Side-chain requirements of a minibinder for Roundabout homolog 1

The target was an immunoglobulin-like domain of human Roundabout homolog 1, a receptor involved in axon guidance. The site examined comprised several β-strands and their adjoining loops.

Target sequence: GSSGSSGPPVIRQGPVNQTVAVDGTFVLSCVATGSPVPTILWRKDGVLVSTQDSRIKQLENGVLQIRYAKLGDTGRYTCIASTPSGEATWSAYIEVQEFGVPVQPPRPTDPNLIPSAP

Starting sequence of the 91-residue minibinder: LKKIEIEEGNYRFILRRVEKDLFRIWISKKKGKKWIPLLVYNEEYIVNIPAKNGYQPESPEEAYKKLSPEGKKLYRIAKRIAEEKIKELLQ

Computed backbone of the complex, before any changes:
């Protein structure tokens, strides 16, 4: 068939380094352009991020949202934008830590969901 | 960048390796002289293009249930293409 217009992706705005509080919510942005619209894939420390964990959602605009942040969410997150003609990547480091007063953490009774292995 | 293009009816399927052990199929529908992006298949999921980049459904079953009848047909074709062509993309 005819070759469609397929340009390599370019990440125009990637995730940024963040320090976030335990139990907080953080988001990682990845805005990419390309033809067709690039698909976004996230890795944490080299491993695909699973959205089967109910705390973690990848939103329709490519944003990765993590709720009820845990110390184990600390790590390097890489956005991978892809089209039929190639990929682009952008990484940032997220540190989750316990903050002192004045903010109280949410109740410790969130569901203990065992994260799915990728 | 190695890729496989297959046309079936008014649809075009482009299969390409994204990672060492991961591949995707981009599916487009012909409209006049242009190919309009429609869906992306990634072995477990199929999602709309260009509804939003980066969408990942909660599970393969939920993704499949949200497909139109046309989308379900395209999923089956994409799965067959993947099964037939994956060796050409793996080392």
């Amino acid at each position: 068939g005819s070759s469609g217009s397929s340009g390599p992706p370019v990440i125009r705005q990637g995730p940024v380094n963040q320090t976030v509080a335990v139990d907080g919510t953080f988001v990682l942005s990845c805005v990419a352009t390309g033809s067709p619209v690039p698909t976004i894939l996230w890795r944490k420390d080299g491993v695909l991020v699973s959205t089967q964990d109910s705390r973690i959602k990848q939103l329709e605009n490519g944003v990765l949202q993590i709720r009820y942040a845990k110390l184990g969410d600390t790590g390097r997150y890489t956005c991978i934008a892809s089209t039929p003609s190639g990929e682009a990547t952008w990484s940032a480091y997220i540190e989750v830590q316990e903050f002192g007063v004045p903010v109280q953490p949410p109740r410790p009774t969130d569901p203990n969901l065992i994260p799915s292995a990728p | 960048l190695k890729k496989i293009e297959i046309e079936e009816g008014n649809y075009r399927f482009i299969l390409r390796r994204v990672e060492k052990d991961l591949f995707r199929i981009w599916i487009s529908k012909k409209k006049g002289k242009k190919w309009i992006p429609l869906l992306v298949y990634n072995e477990e999921y199929i999602v709309n293009i260009p509804a939003k980049n980066g969408y990942q459904p909660e599970s393969p079953e939920e993704a499949y249930k949200k497909l139109s009848p046309e989308g379900k047909k395209l999923y089956r074709i994409a799965k067959r293409i993947a099964e037939e062509k994956i060796k050409e993309l793996l080392q």

All structures and effects came from comparing computed models of the interface, and none was measured. Each mutant was made from the running best and judged against it, and every substitution was in the binder.

With Arg24Leu, predicted binding improved over the starting design, which had lacked a reliable placement on the target. The new leucine, in the binder's third strand, packed against target Leu41. A compact hydrophobic side chain probably suited this neighbour better than a long, charged one. The mutant became the running best.

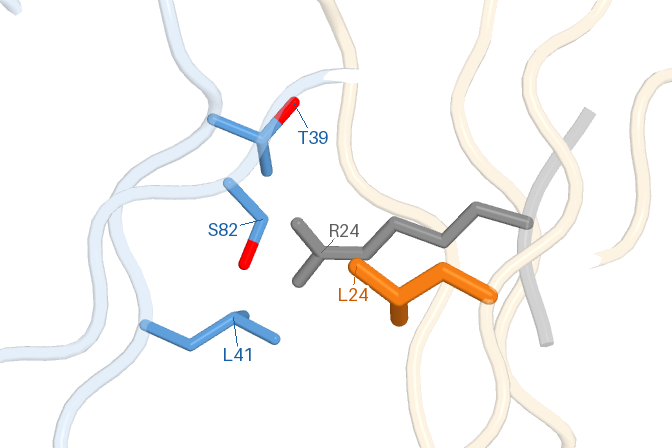
Arg24Leu with target Thr39, Leu41 and Ser82; in the close-ups, the old side chain is gray, the new one orange and target residues blue. Only one of the repeated predictions is pictured each time, with dashes for its possible hydrogen bonds; some don't hold up in repeat predictions, and the text doesn't count them.

Mutant Glu88Leu showed diminished binding in the prediction and was discarded. Neither residue at this position in the second helix made steady contact with the target, so the interface offered no explanation.

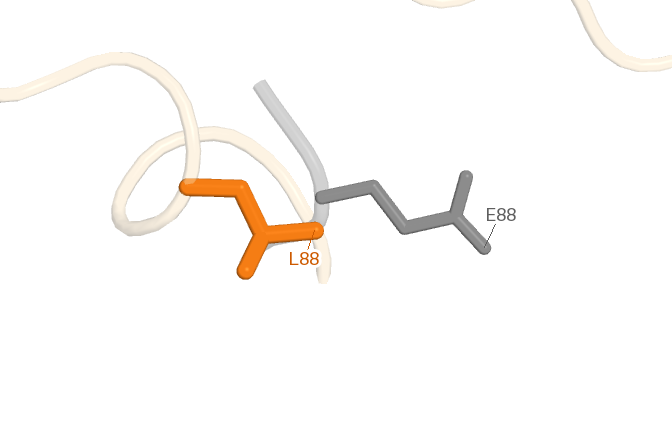
Glu88Leu, with no target residue close enough to draw.

If tested, Ser59Asn would be expected to come out level with the running best. The loop serine had no lasting target contact, and asparagine only grazed target Thr51, apparently too lightly to matter. Serine was retained.

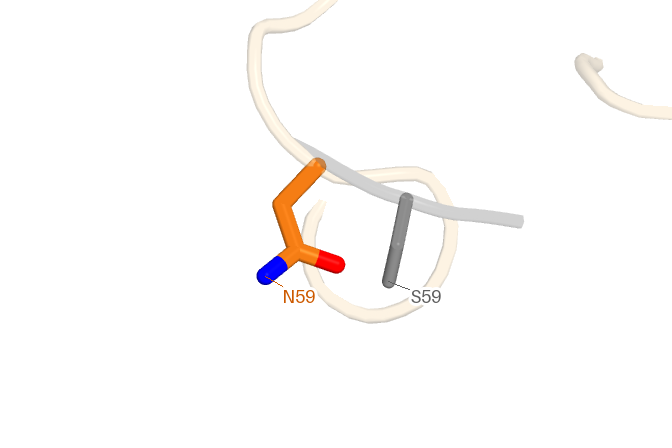
Ser59Asn, with the old binder laid onto the new pose and no target residue close enough to draw.

In silico, Glu19Asp with Leu22Met left affinity about unchanged. In the second strand, aspartate kept the glutamate's salt bridge to target Arg43 and its packing on Ile80. In the third, methionine still covered target Leu41 and also reached Leu48, while binder Val18 lost contact with target Glu87. Preserving charge and hydrophobicity seemed sufficient to maintain the interface. Neither change was kept.

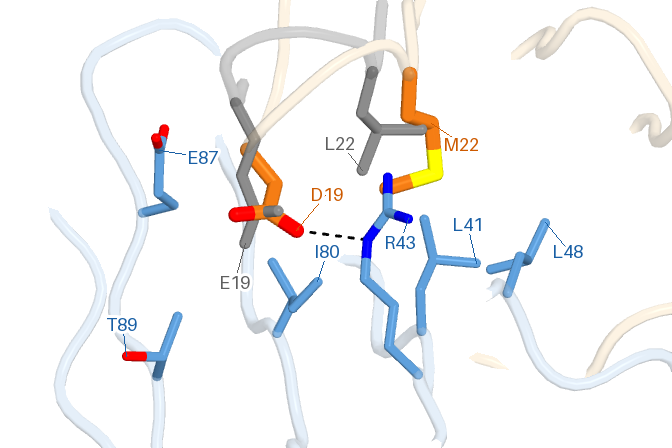
Glu19Asp and Leu22Met with target Leu41, Arg43, Leu48, Ile80, Glu87 and Thr89.

The predicted effect of Trp26Asn, Gln56Glu and Pro57Ser together was strongly detrimental, and no reliable complex emerged. Trp26, in the third strand, had rested on target Ser82, Thr83 and Pro84. In a binder loop, Gln56 had packed on target Gln58, and the backbone of Pro57 had hydrogen-bonded to target Thr51. Losing the broad indole ring was a plausible cause, but the three rejected changes could not be separated.

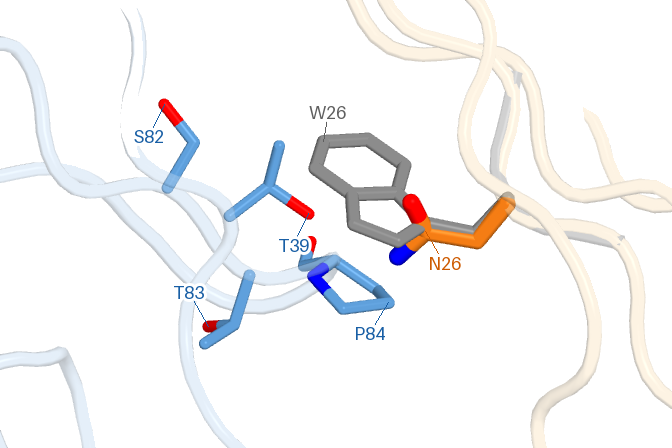
Trp26Asn laid onto the earlier design's pose, with target Thr39, Ser82, Thr83 and Pro84.

With Gln56Tyr, predicted binding held steady. Tyrosine packed on target Gln58 as glutamine had, and binder Asn53 gained contact with target Asn61. The position evidently had room for a ring without profiting from it, and the running best stood.

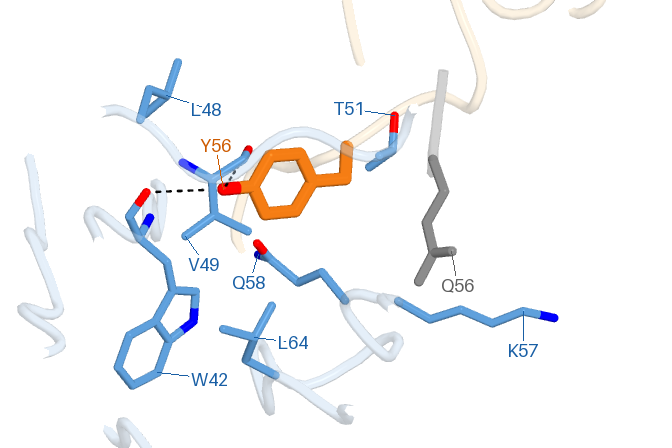
Gln56Tyr with nearby target residues, including Thr51, Lys57 and Gln58.

Mutant Val18Gln bound less well in the model and was dropped. Valine, in the second strand, had packed on target Ser82 and Glu87, whereas glutamine scarcely met either. Binder Glu19 also came close to the like charge of target Glu87. Looser packing and repulsion may both have contributed.

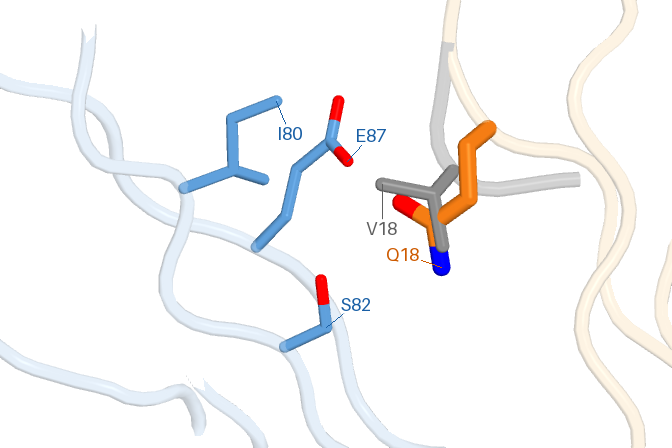
Val18Gln with target Ile80, Ser82 and Glu87.

A mutant combining Arg16Ala, Tyr45Ser and Asn53Arg was predicted to fall far behind the running best, and its position on the target became uncertain. Arg16, in the second strand, had hydrogen-bonded to the backbone of target Thr83, Pro84 and Gly86 and formed a salt bridge with Glu87, which alanine could not do. Of the binder's loop residues, Tyr45 had packed on target Leu48 and bonded to the Val49 backbone, while Asn53 had only brushed target Glu60. The arginine's network was the most conspicuous loss, though not an isolated one. All three were discarded.

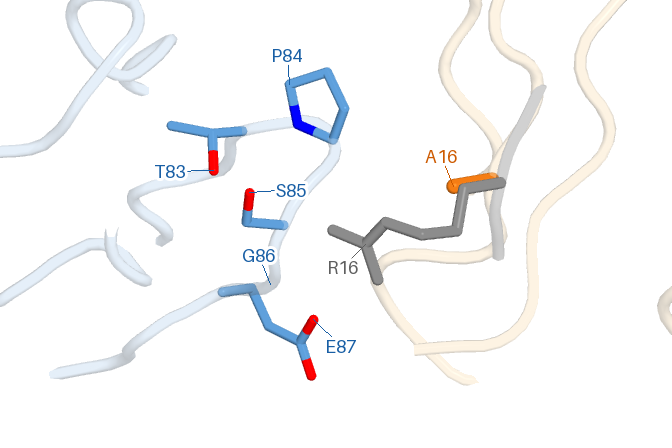
Arg16Ala with target Thr83, Pro84, Ser85, Gly86 and Glu87.

In silico, Trp26Asn with Pro50Val and Lys52Arg lowered affinity sharply, leaving no dependable binding mode, and was rejected. Pro50, in the fifth strand, had made no steady target contact, and loop residue Lys52 had merely grazed target Glu60. Suspicion therefore fell again on the tryptophan, although removing a proline could also have altered the binder's shape.

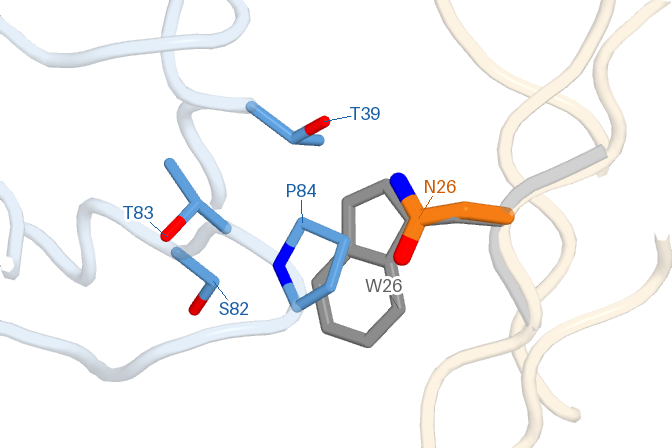
Trp26Asn from this mutant laid onto the earlier design's pose, with target Thr39, Ser82, Thr83 and Pro84.

The computed effect of Tyr45Leu on binding was neutral. Leucine kept the packing on target Leu48 but gave up the hydrogen bond to the Val49 backbone, suggesting that this bond was dispensable when hydrophobic contact remained. Tyrosine stayed in place.

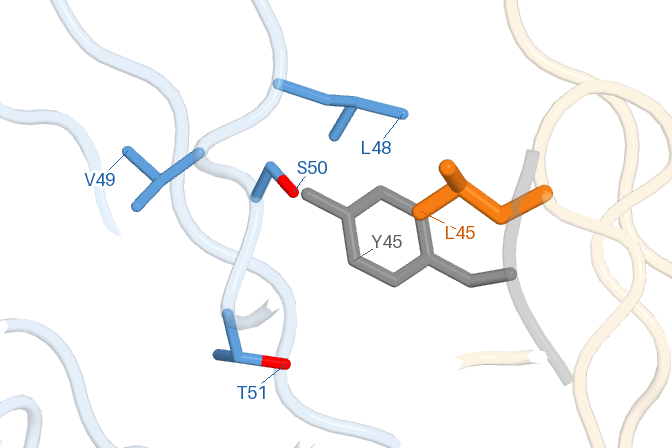
Tyr45Leu with target Leu48, Val49, Ser50 and Thr51.

With Arg16Tyr and Leu22Lys, predicted binding deteriorated severely, and the binder could no longer be placed with confidence. Tyrosine lacked the charge and multiple hydrogen-bond donors that arginine had offered the target segment from Thr83 to Glu87. Lysine introduced a charge where leucine had covered target Leu41. Either might have been responsible, and neither was adopted.

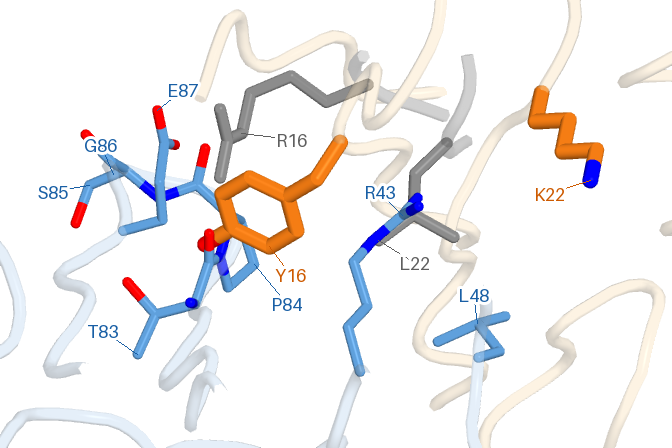
Arg16Tyr and Leu22Lys laid onto the earlier design's pose, with target Arg43, Leu48 and Thr83 to Glu87.

Mutant Ser28Asp, Gly54Asn, Gln56Leu showed greatly enhanced binding in the prediction. In the loop, Gly54 had hardly touched target Gln58 and Leu59. Asparagine hydrogen-bonded to the backbone of target Pro38 and Ile40, packed on Thr39 and Ile40, and bonded through its own backbone to Gln58. Leu56 kept the packing on target Gln58, added Thr51, and formed a backbone-to-backbone hydrogen bond with Gln58. Binder Asn53 made a similar bond with target Asn61, and binder Tyr55 settled against target Leu59. Position 28, in the third strand, made no steady contact before or after. The more closely seated loop probably explained the gain, though no single substitution could be credited. All three were carried forward.

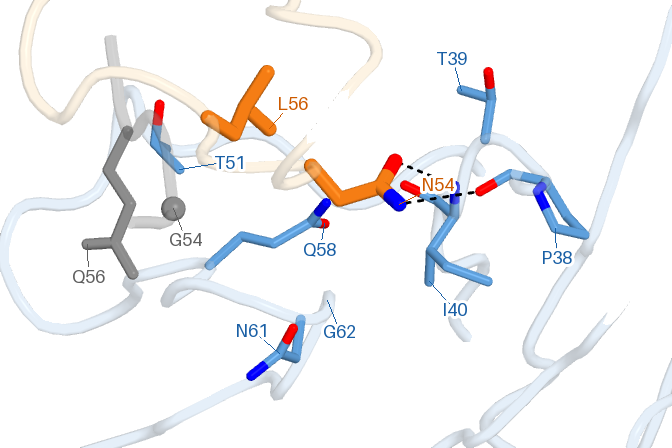
Gly54Asn and Gln56Leu, with the old binder laid onto the new pose, beside target residues including Pro38, Ile40, Thr51 and Gln58.

If tested, Val47Glu would be expected to come out far behind the new running best. Neither side chain at this fifth-strand position held a target contact, yet binder Asn53, Asn54 and Tyr55 lost interactions with target Asn61, Pro38 and Leu59, respectively. A new salt bridge from binder Asp21 to target Arg43 did not compensate. The charge may have disturbed the strand leading into the loop, and valine was retained.

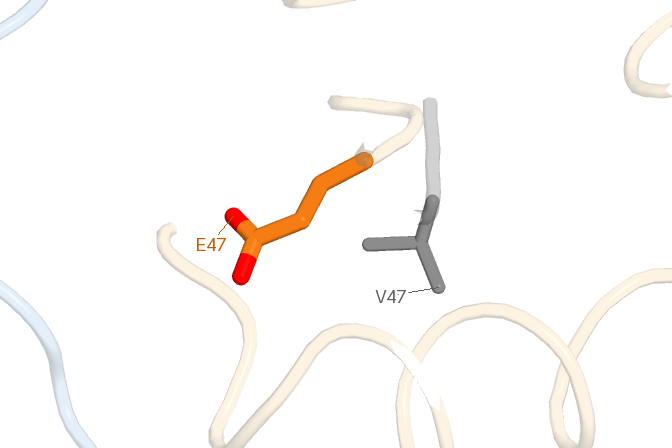
Val47Glu, with the old binder laid onto the new pose and no target residue close enough to draw.

In silico, Glu19Asn with Trp26Phe and Ala51Ser reduced affinity drastically and gave no trustworthy complex. Asparagine removed the charge that had paired with target Arg43. Phenylalanine, though aromatic, was smaller than tryptophan and could not supply the hydrogen bond that Trp26 now made to target Thr39. Loop residue Ala51 had only skimmed target Val37. The individual costs remained unknown, and the set was discarded.

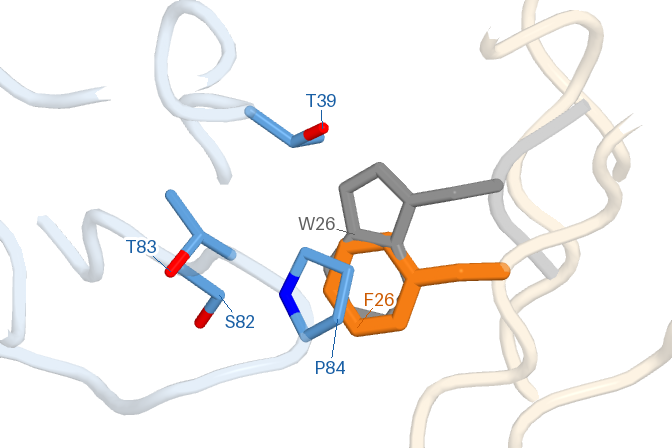
Trp26Phe with target Thr39, Ser82, Thr83 and Pro84.

The predicted effect of Ile49Met was detrimental. Isoleucine had lightly touched target Leu41, whereas methionine packed on target Val37. The new contact did not explain the decline, which may have reflected the loss of a β-branched residue from the fifth strand. Isoleucine was kept.

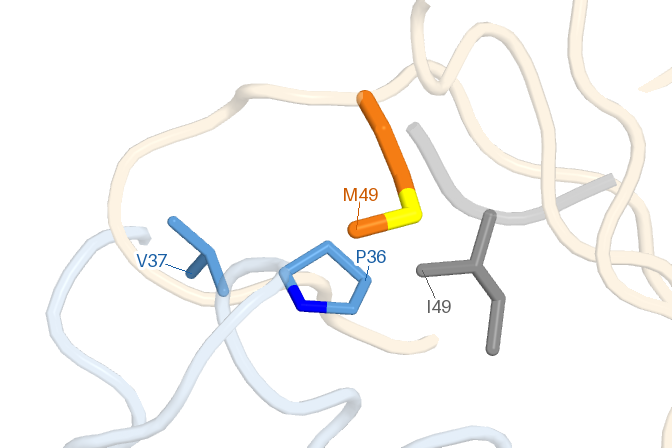
Ile49Met, with the old binder laid onto the new pose, beside target Pro36 and Val37.

With Lys31Glu and Asn48Phe, predicted binding improved over the running best. These positions, in the third and fifth strands, had no steady target contact in either form, so the contacts left the gain unexplained. Both were carried forward.

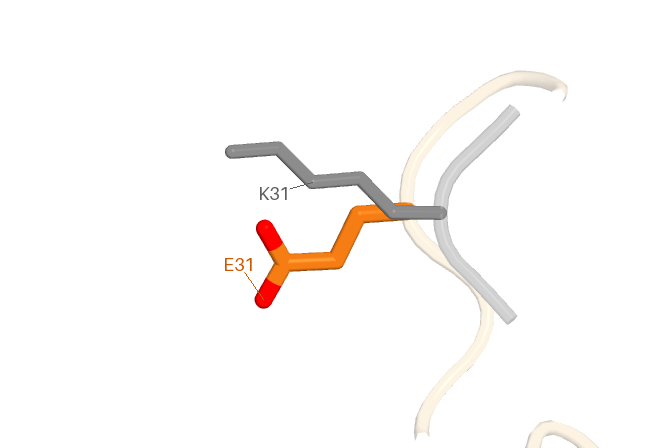
Lys31Glu, with no target residue close enough to draw.

Mutant Asn42Val showed enhanced binding in the model and was adopted. Asparagine, in the fourth strand, had made only glancing contact with target Leu41 and Leu48, whereas valine packed on Leu41. A nonpolar side chain that favors strands was probably the better partner for this leucine.

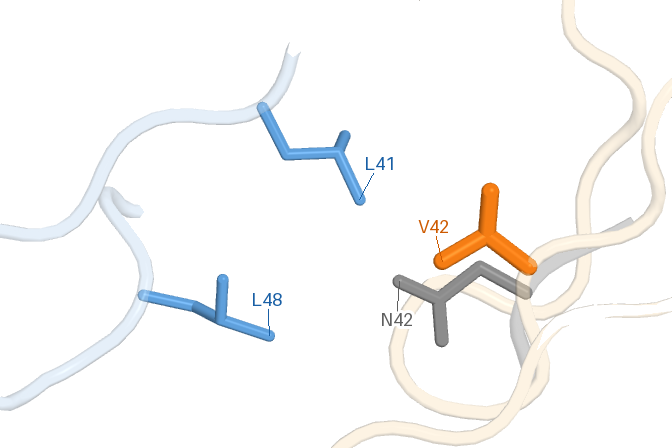
Asn42Val with target Leu41 and Leu48.

This last mutant was the best overall, with a confidently modelled interface and far better predicted binding than the start. It carried Arg24Leu, Ser28Asp, Lys31Glu, Asn42Val, Asn48Phe, Gly54Asn and Gln56Leu.

Final sequence: LKKIEIEEGNYRFILRRVEKDLFLIWIDKKEGKKWIPLLVYVEEYIVFIPAKNNYLPESPEEAYKKLSPEGKKLYRIAKRIAEEKIKELLQ

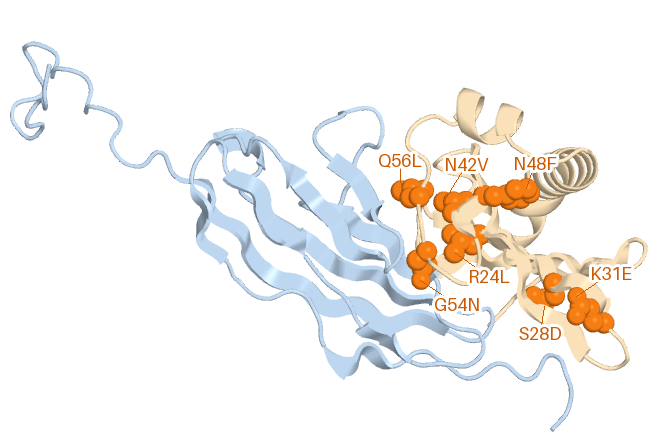
The final complex, with the target pale blue, the binder pale orange and side chains that differ from the start as orange spheres.

Overall, the predictions favored nonpolar cover for target Leu41 and Leu48, centred on binder Leu22, Leu24 and Val42, with the gains at 24 and 42 each shown singly. Against the target stretch from Ser82 to Glu87, they favored a compact hydrophobic residue at binder position 18 and designs retaining Arg16 and Trp26, although those two were only ever replaced alongside other residues. An acidic side chain at 19 complemented target Arg43. A loop bearing Asn54 and Leu56 supplied hydrogen bonds to the exposed backbone of target Pro38, Ile40 and Gln58, while position 45 accepted tyrosine or leucine. The models argued against polar or charged side chains facing target Leu41, glutamine at binder position 18, and glutamate at 47 or methionine at 49 in the strand leading into that loop.